Scientist: The target is a SnoaL-like domain-containing protein from Mesorhizobium.

Target sequence: MGSLDIAKEGYEAFSRGDMAKFMALCDDDIEWIYYGSVPWAGSFRGQGEVMRFFGILAGAVEIRAFGPDEFIVSEDDVAVTGRTSAQIRSSGAPYENRWAHFMKMRNGKLARFIGYDTTPLTA

Starting binder: MSKEQRIRIGSNNFAIQFNYLQDAIEAVKADDDLDDDEKERRLEELRKELLELIRDFVAFLESQ

This is the structural model for those sequences.
Amino acid sequence: MGSLDIAKEGYEAFSRGDMAKFMALCDDDIEWIYYGSVPWAGSFRGQGEVMRFFGILAGAVEIRAFGPDEFIVSEDDVAVTGRTSAQIRSSGAPYENRWAHFMKMRNGKLARFIGYDTTPLTA
Amino acid sequence: MSKEQRIRIGSNNFAIQFNYLQDAIEAVKADDDLDDDEKERRLEELRKELLELIRDFVAFLESQ
């Protein structure tokens, strides 16, 4: 399975809430680093900590629409840009965000993920 | 300047350029005066710029 296919399957699995499938695409020792003025920013190592990342995200917002816009592949690297529309759980306010994700594949698995959300979660 | 301040400033600079390139990509997609071949050529160029920007940002983050 090529690097682009792994990335696309990851986004599809996330969008349908299939976290078992998503984690099966990840290396056991995945490095997951997220940036932005958001509660889910941080450094997460291994699948258990990545599940904690998703728990923080789900606790902060209810996603209404999510998806990639552009996939850009170079060897084992995949850069993806996309958007999220969500509702902030604490206030009910809308959250509209553009994001960038960078993924490095190794041995047919997602080995390193760096994400950045451009919109602060401040409402 | 602290590490946290350098990352904040670098992230803000990245966000400006990132949003510019994303807006440019959307503008090309929406341009009814471009034929399909010209759209694809321009989109390919913008996507290369976007990949380079993301790679540079990742390298910057890793150097902090």
């Amino acid at each position: 399975m090529g690097s682009l296919d792994i990335a696309k399957e990851g986004y599809e699995a996330f969008s349908r809430g299939d976290m078992a499938k998503f984690m099966a695409l990840c290396d056991d020792d995945i490095e997951w680093i997220y940036y932005g003025s958001v509660p889910w920013a941080g450094s997460f190592r291994g699948q258990g900590e990545v599940m904690r990342f998703f728990g923080i995200l789900a606790g902060a917002v209810e996603i209404r629409a999510f998806g990639p816009d552009e996939f850009i592949v170079s060897e084992d690297d995949v850069a993806v840009t996309g958007r999220t529309s969500a509702q902030i759980r604490s206030s009910g306010a809308p959250y509209e965000n553009r994001w960038a994700h960078f993924m490095k594949m190794r041995n047919g698995k997602l080995a390193r993920f760096i994400g950045y959300d451009t919109t602060p979660l401040t409402a | 300047m602290s590490k946290e301040q350098r990352i904040r400033i670098g992230s803000n600079n990245f966000a400006i350029q990132f949003n510019y390139l994303q807006d440019a990509i959307e503008a090309v997609k929406a341009d009814d005066d471009l034929d399909d071949d010209e759209k694809e050529r321009r989109l390919e160029e913008l996507r290369k710029e976007l990949l380079e920007l993301i790679r540079d940002f990742v390298a910057f983050l890793e150097s902090q």

Colleague: All structures and binding effects discussed here are inferred by computation rather than observed.

Scientist: What does E62->D do in the binder's second helix?

Colleague: It is predicted to be damaging. Both acids form a salt bridge with target R112, so the contacts don't explain the loss, though the shorter aspartate may reach it less comfortably.

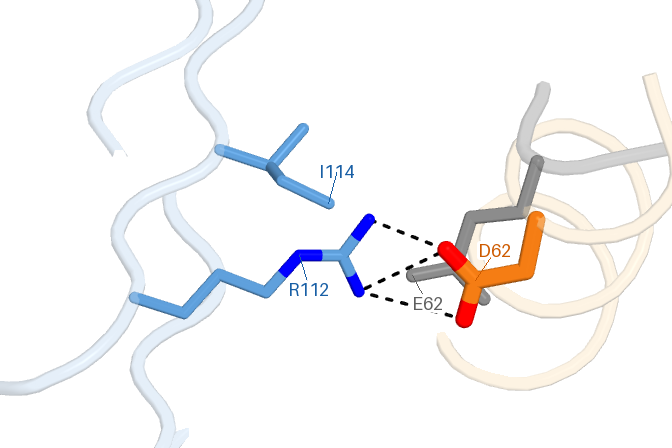
E62->D beside target R112 and I114, with the old side chain gray, the new one orange and target residues blue. Only one of the repeated predictions is pictured each time, with dashes for its possible hydrogen bonds; the text follows the consensus of the predictions, so the two can differ.

Scientist: And L61->V, next door?

Colleague: That is predicted to be tolerated, with little change. Valine rests against target Y35 as leucine does, so a smaller nonpolar group seems sufficient. The starting binder remains our reference.

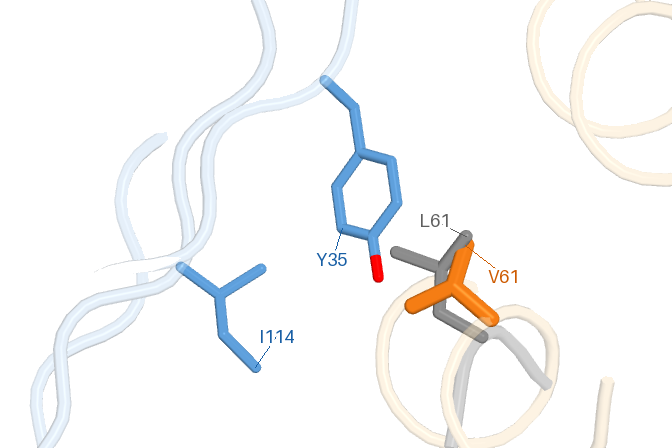
L61->V with target Y35 and I114.

Scientist: What about S11->F/Q22->L in the first helix?

Colleague: The pair is predicted to be severely damaging. In the reference, S11 lies against target Y116 and makes a backbone hydrogen bond to it, while Q22 hydrogen-bonds to target T81. The mutant cannot be placed reliably on the target, so its contacts are unknown and neither mutation can be singled out.

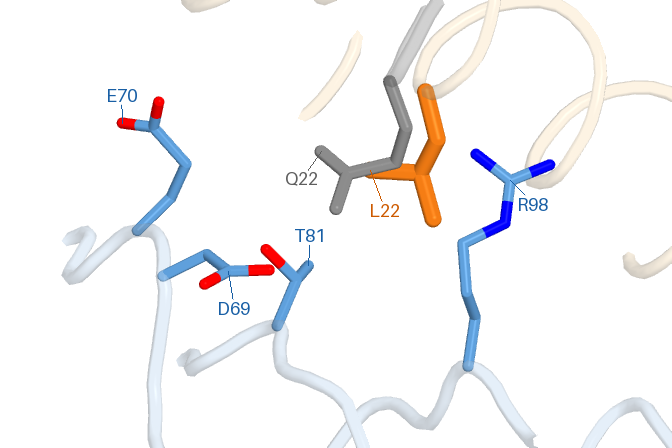
Q22->L with target D69, E70, T81 and R98.

Scientist: How does N19->E/E62->D fare?

Colleague: The prediction is that it is damaging. Position 19 trades a hydrogen bond with target R98 for a salt bridge and adds a hydrogen bond to target T118. D62 still pairs with target R112, but S11 loses its backbone bond. Since E62->D is unfavorable alone, N19->E may not be at fault.

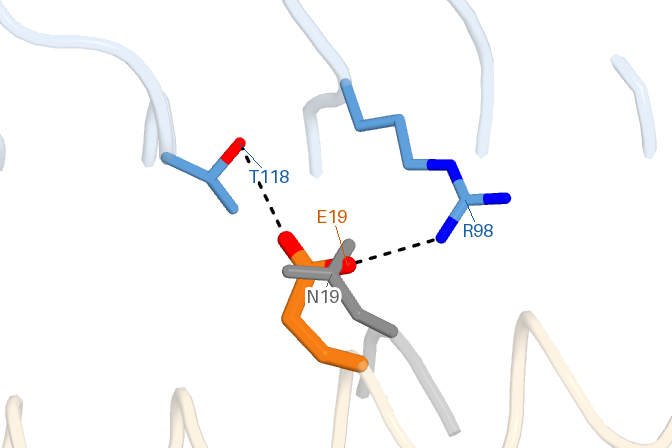
N19->E with target R98 and T118.

Scientist: Suppose we take E26->D, in the first helix.

Colleague: This is predicted to be highly advantageous. E26 only grazes target R83, whereas D26 forms salt bridges with target R83 and R98. The shorter side chain apparently puts its charge where the arginines can use it, outweighing lost packing at binder Q22 and V58. This design becomes the reference.

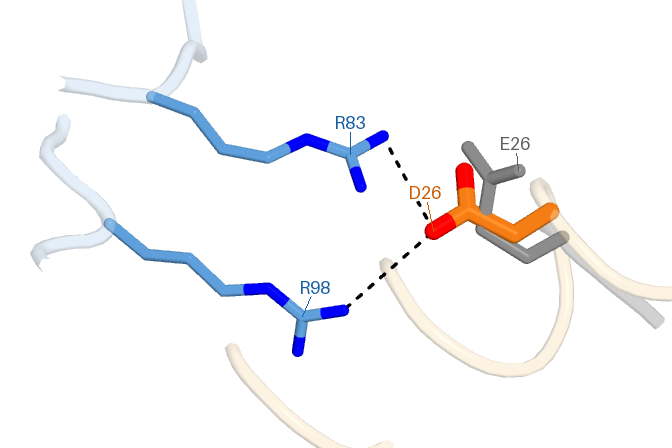
E26->D with target R83 and R98.

Scientist: What happens with S11->F alone?

Colleague: It is predicted to be very damaging. The ring touches target Y35 and Y116, but the backbone hydrogen bond disappears. Farther along, binder N19 and Q22 lose their hydrogen bonds to target R98 and T81. Despite some new packing nearby, the bulk may shift the helix unfavorably.

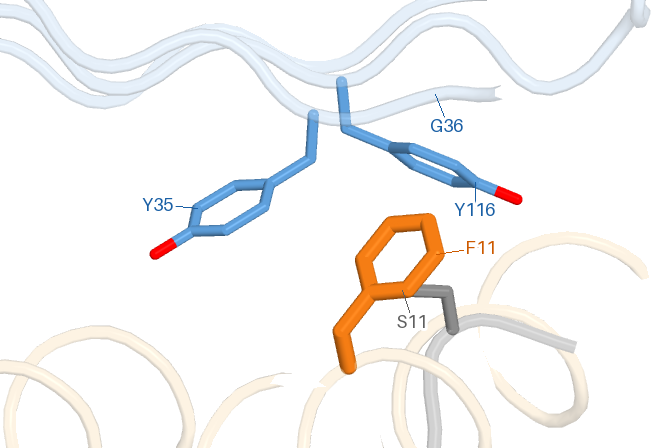
S11->F with target Y35, G36 and Y116.

Scientist: And I54->H, in the middle of the second helix?

Colleague: That mutation is predicted to be strongly damaging. Histidine meets target A79 and F102 just as isoleucine does, but a polar ring probably suits this nonpolar patch poorly. S11 also loses its backbone bond.

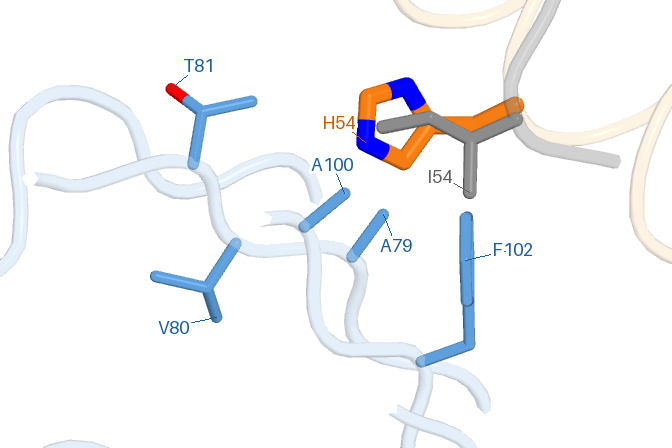
I54->H with target A79, T81, A100 and F102.

Scientist: What about I54->T?

Colleague: It is predicted to be damaging, though less so than histidine. Threonine keeps the contact with target F102 but no longer reaches target A79. Together, the substitutions suggest this site wants a nonpolar side chain of about isoleucine's size.

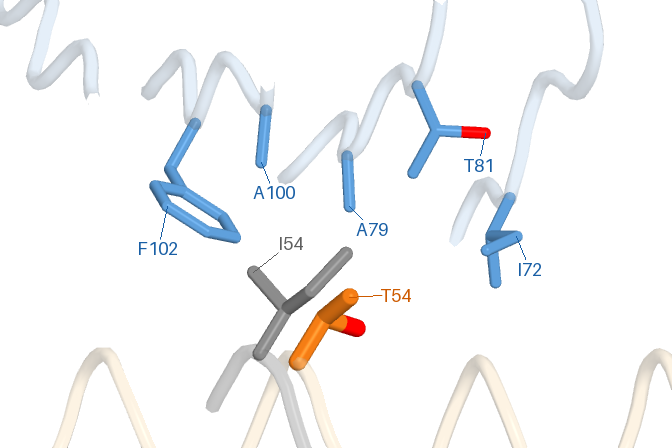
I54->T with target A79, A100 and F102.

Scientist: Back in the first helix, what does A15->V do?

Colleague: Valine is predicted to be advantageous. Alanine touches only target T118, while valine also reaches target Y116, plausibly filling spare room. Binder R47, R55 and V58 gain packing, although F14 and F18 lose some and S11 gives up its backbone bond. That bond is evidently dispensable. The reference now carries E26->D/A15->V.

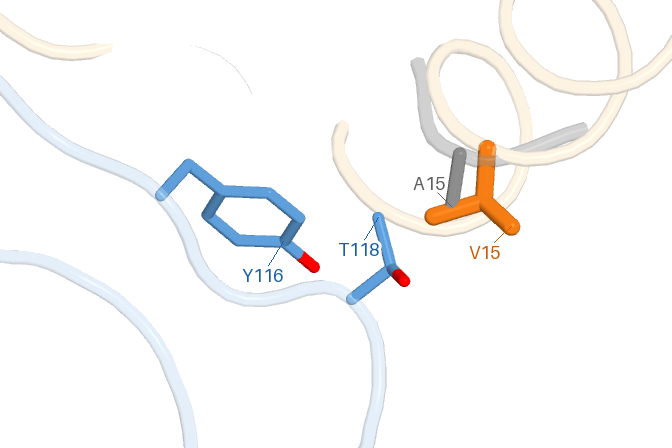
A15->V with target Y116 and T118.

Scientist: What is the outcome for K29->A?

Colleague: It is predicted to be severely damaging. Lysine, late in the first helix, forms a salt bridge with target E70, and alanine makes no lasting contact. Binder Q22, I25 and R47 also lose interactions, so the charge pair may secure this end of the interface.

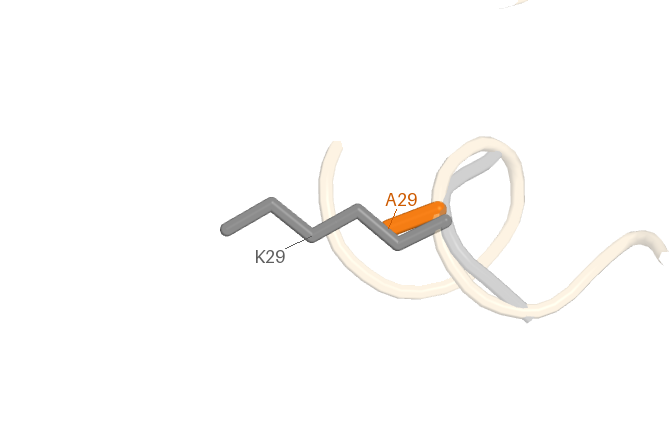
K29->A, with the old binder laid onto the new pose and no target residue close enough to be drawn.

Scientist: And R47->H/E62->D, both in the second helix?

Colleague: Together they are predicted to be damaging. R47 has a salt bridge with target E70 and leans on target I72, while histidine only touches and hydrogen-bonds to E70. D62 switches from target R112 to K104 and approaches the like charge of target D77. Either mutation could contribute.

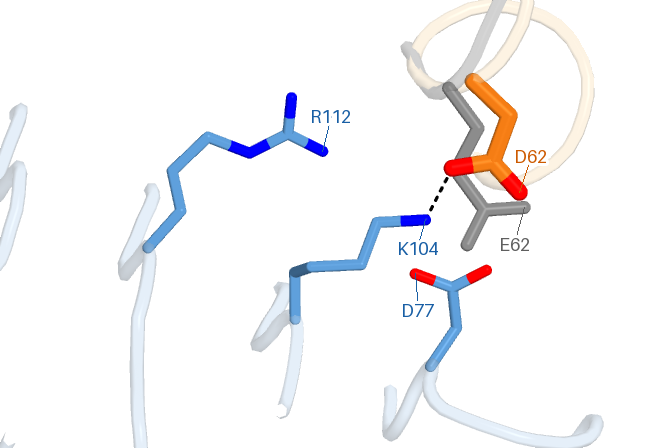
E62->D with target D77, K104 and R112, the old binder laid onto the new pose.

Scientist: How about N19->Y/Q22->T?

Colleague: This combination is predicted to be advantageous. Tyrosine replaces asparagine's hydrogen bond to target R98 with packing against R98 and T118, and hydrogen-bonds to the latter. T22 leaves target T81 and takes over bonding to R98, while binder F18 regains contact with target W99. The pair seems to cover more surface while keeping the arginine satisfied, though the credit can't be divided. Both join the reference.

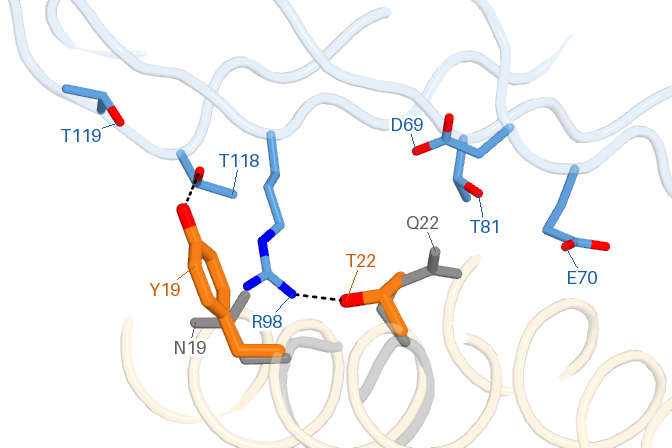
N19->Y/Q22->T with target T81, R98 and T118.

Scientist: What comes of D23->E/R47->Y, one in each helix?

Colleague: The design is predicted to be highly damaging. E23 retains the salt bridge with target R98. Y47 still touches target I72 but offers target E70 a hydrogen bond and packing in place of a salt bridge, and binder D26 ends up near that same acid. Poorer charge balance is a plausible cause, but neither mutation is isolated.

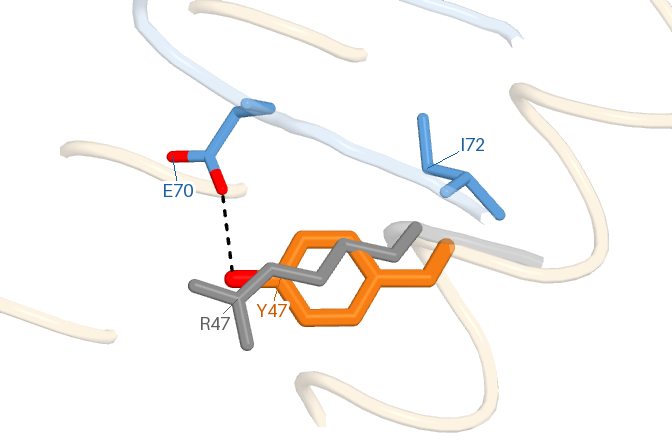
R47->Y with target E70 and I72.

Scientist: And L50->I/L61->I, in the second helix?

Colleague: These are predicted to be damaging. L50 spans target I72 and T81, but isoleucine reaches only T81. Position 61 keeps its contact with target Y35. Since valine is tolerated there, position 50 is the likelier cause, though that remains an inference.

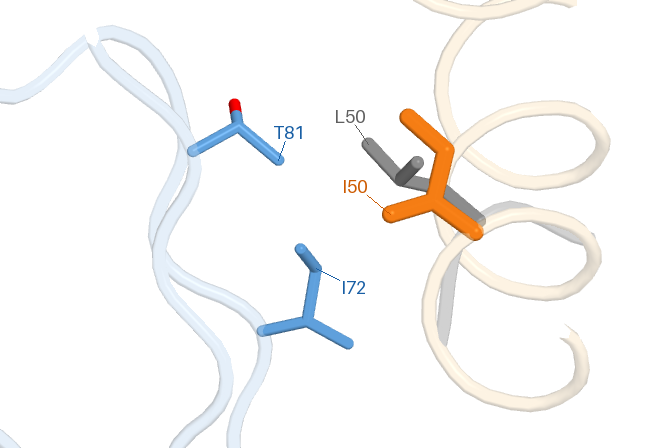
L50->I with target I72 and T81.

Scientist: What does F18->I do in the first helix?

Colleague: A strongly damaging effect is predicted. Phenylalanine spreads across target T81, R98, W99, A100 and T118, whereas isoleucine just brushes T81 and A100. A broad ring seems necessary to cover this part of the sheet.

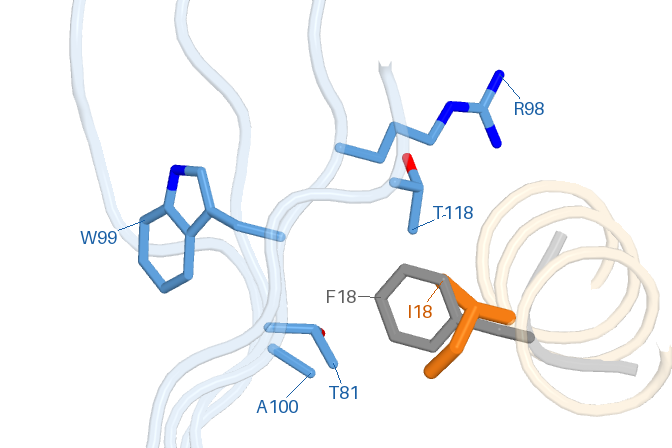
F18->I with target T81, R98, W99, A100 and T118.

Scientist: What about Y19->N/R55->D?

Colleague: That is predicted to be very damaging. No trustworthy binding arrangement emerges, so the new contacts are unknown. The design removes the tyrosine lying against target R98 and T118, and the second-helix arginine that engages target S74, D77 and F102. Aspartate might repel D77, but the effects can't be separated.

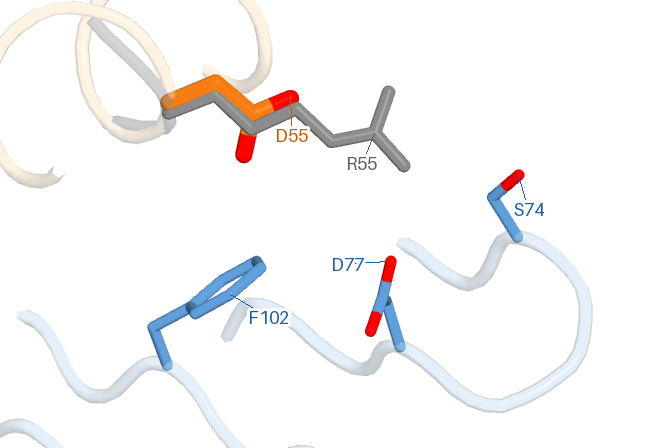
R55->D with target S74, D77 and F102.

Scientist: And R55->W?

Colleague: Tryptophan is predicted to be damaging. It lies against target S74 and F102 but loses arginine's hydrogen bond to S74 and salt bridge with target D77. Binder R47, I54 and V58 also shed packing. Bulk apparently cannot replace the positive charge.

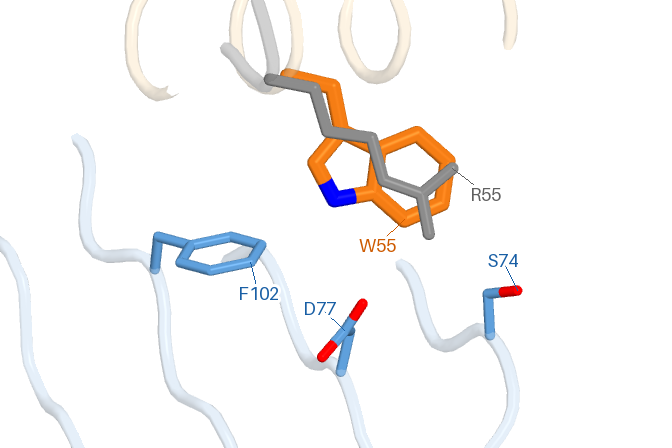
R55->W with target S74, D77 and F102.

Scientist: Which design is best overall?

Colleague: The one carrying A15->V/N19->Y/Q22->T/E26->D. It is predicted to be highly advantageous relative to the start, with a confidently modelled interface.

Its sequence is: MSKEQRIRIGSNNFVIQFYYLTDAIDAVKADDDLDDDEKERRLEELRKELLELIRDFVAFLESQ

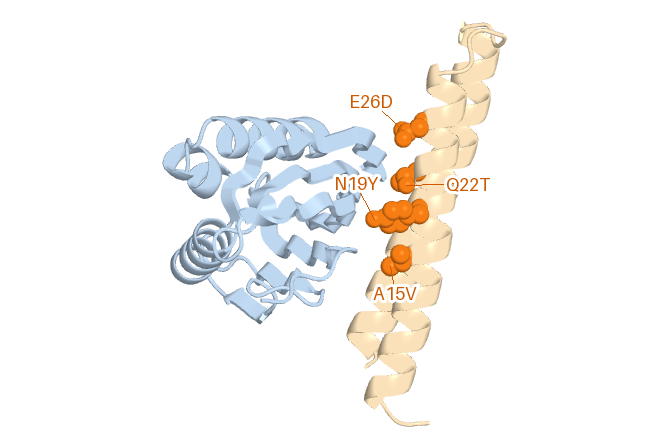
The final complex, with the target pale blue, the binder pale orange and side chains that differ from the start as orange spheres.

Scientist: What does this target want from a binder?

Colleague: The predictions favor two helices laying well-fitted nonpolar side chains across its sheet. On the binder, that means an aromatic ring at 18, valine at 15 against target Y116 and T118, isoleucine at 54 against target A79, A100 and F102, and probably leucine at 50. Y19 and T22 are favored as a pair around target R98, while position 61 accepts leucine or valine.

Around that core, they favor complementary charges of suitable length: binder D23 and D26 for target R98 and R83, binder K29 and probably R47 for target E70, binder R55 for target D77, and binder E62 for target R112. They argue against a bulky ring at 11, polar residues at 54, a smaller side chain at 18, aspartate at 62, and removing the positive charges that face the target's acids.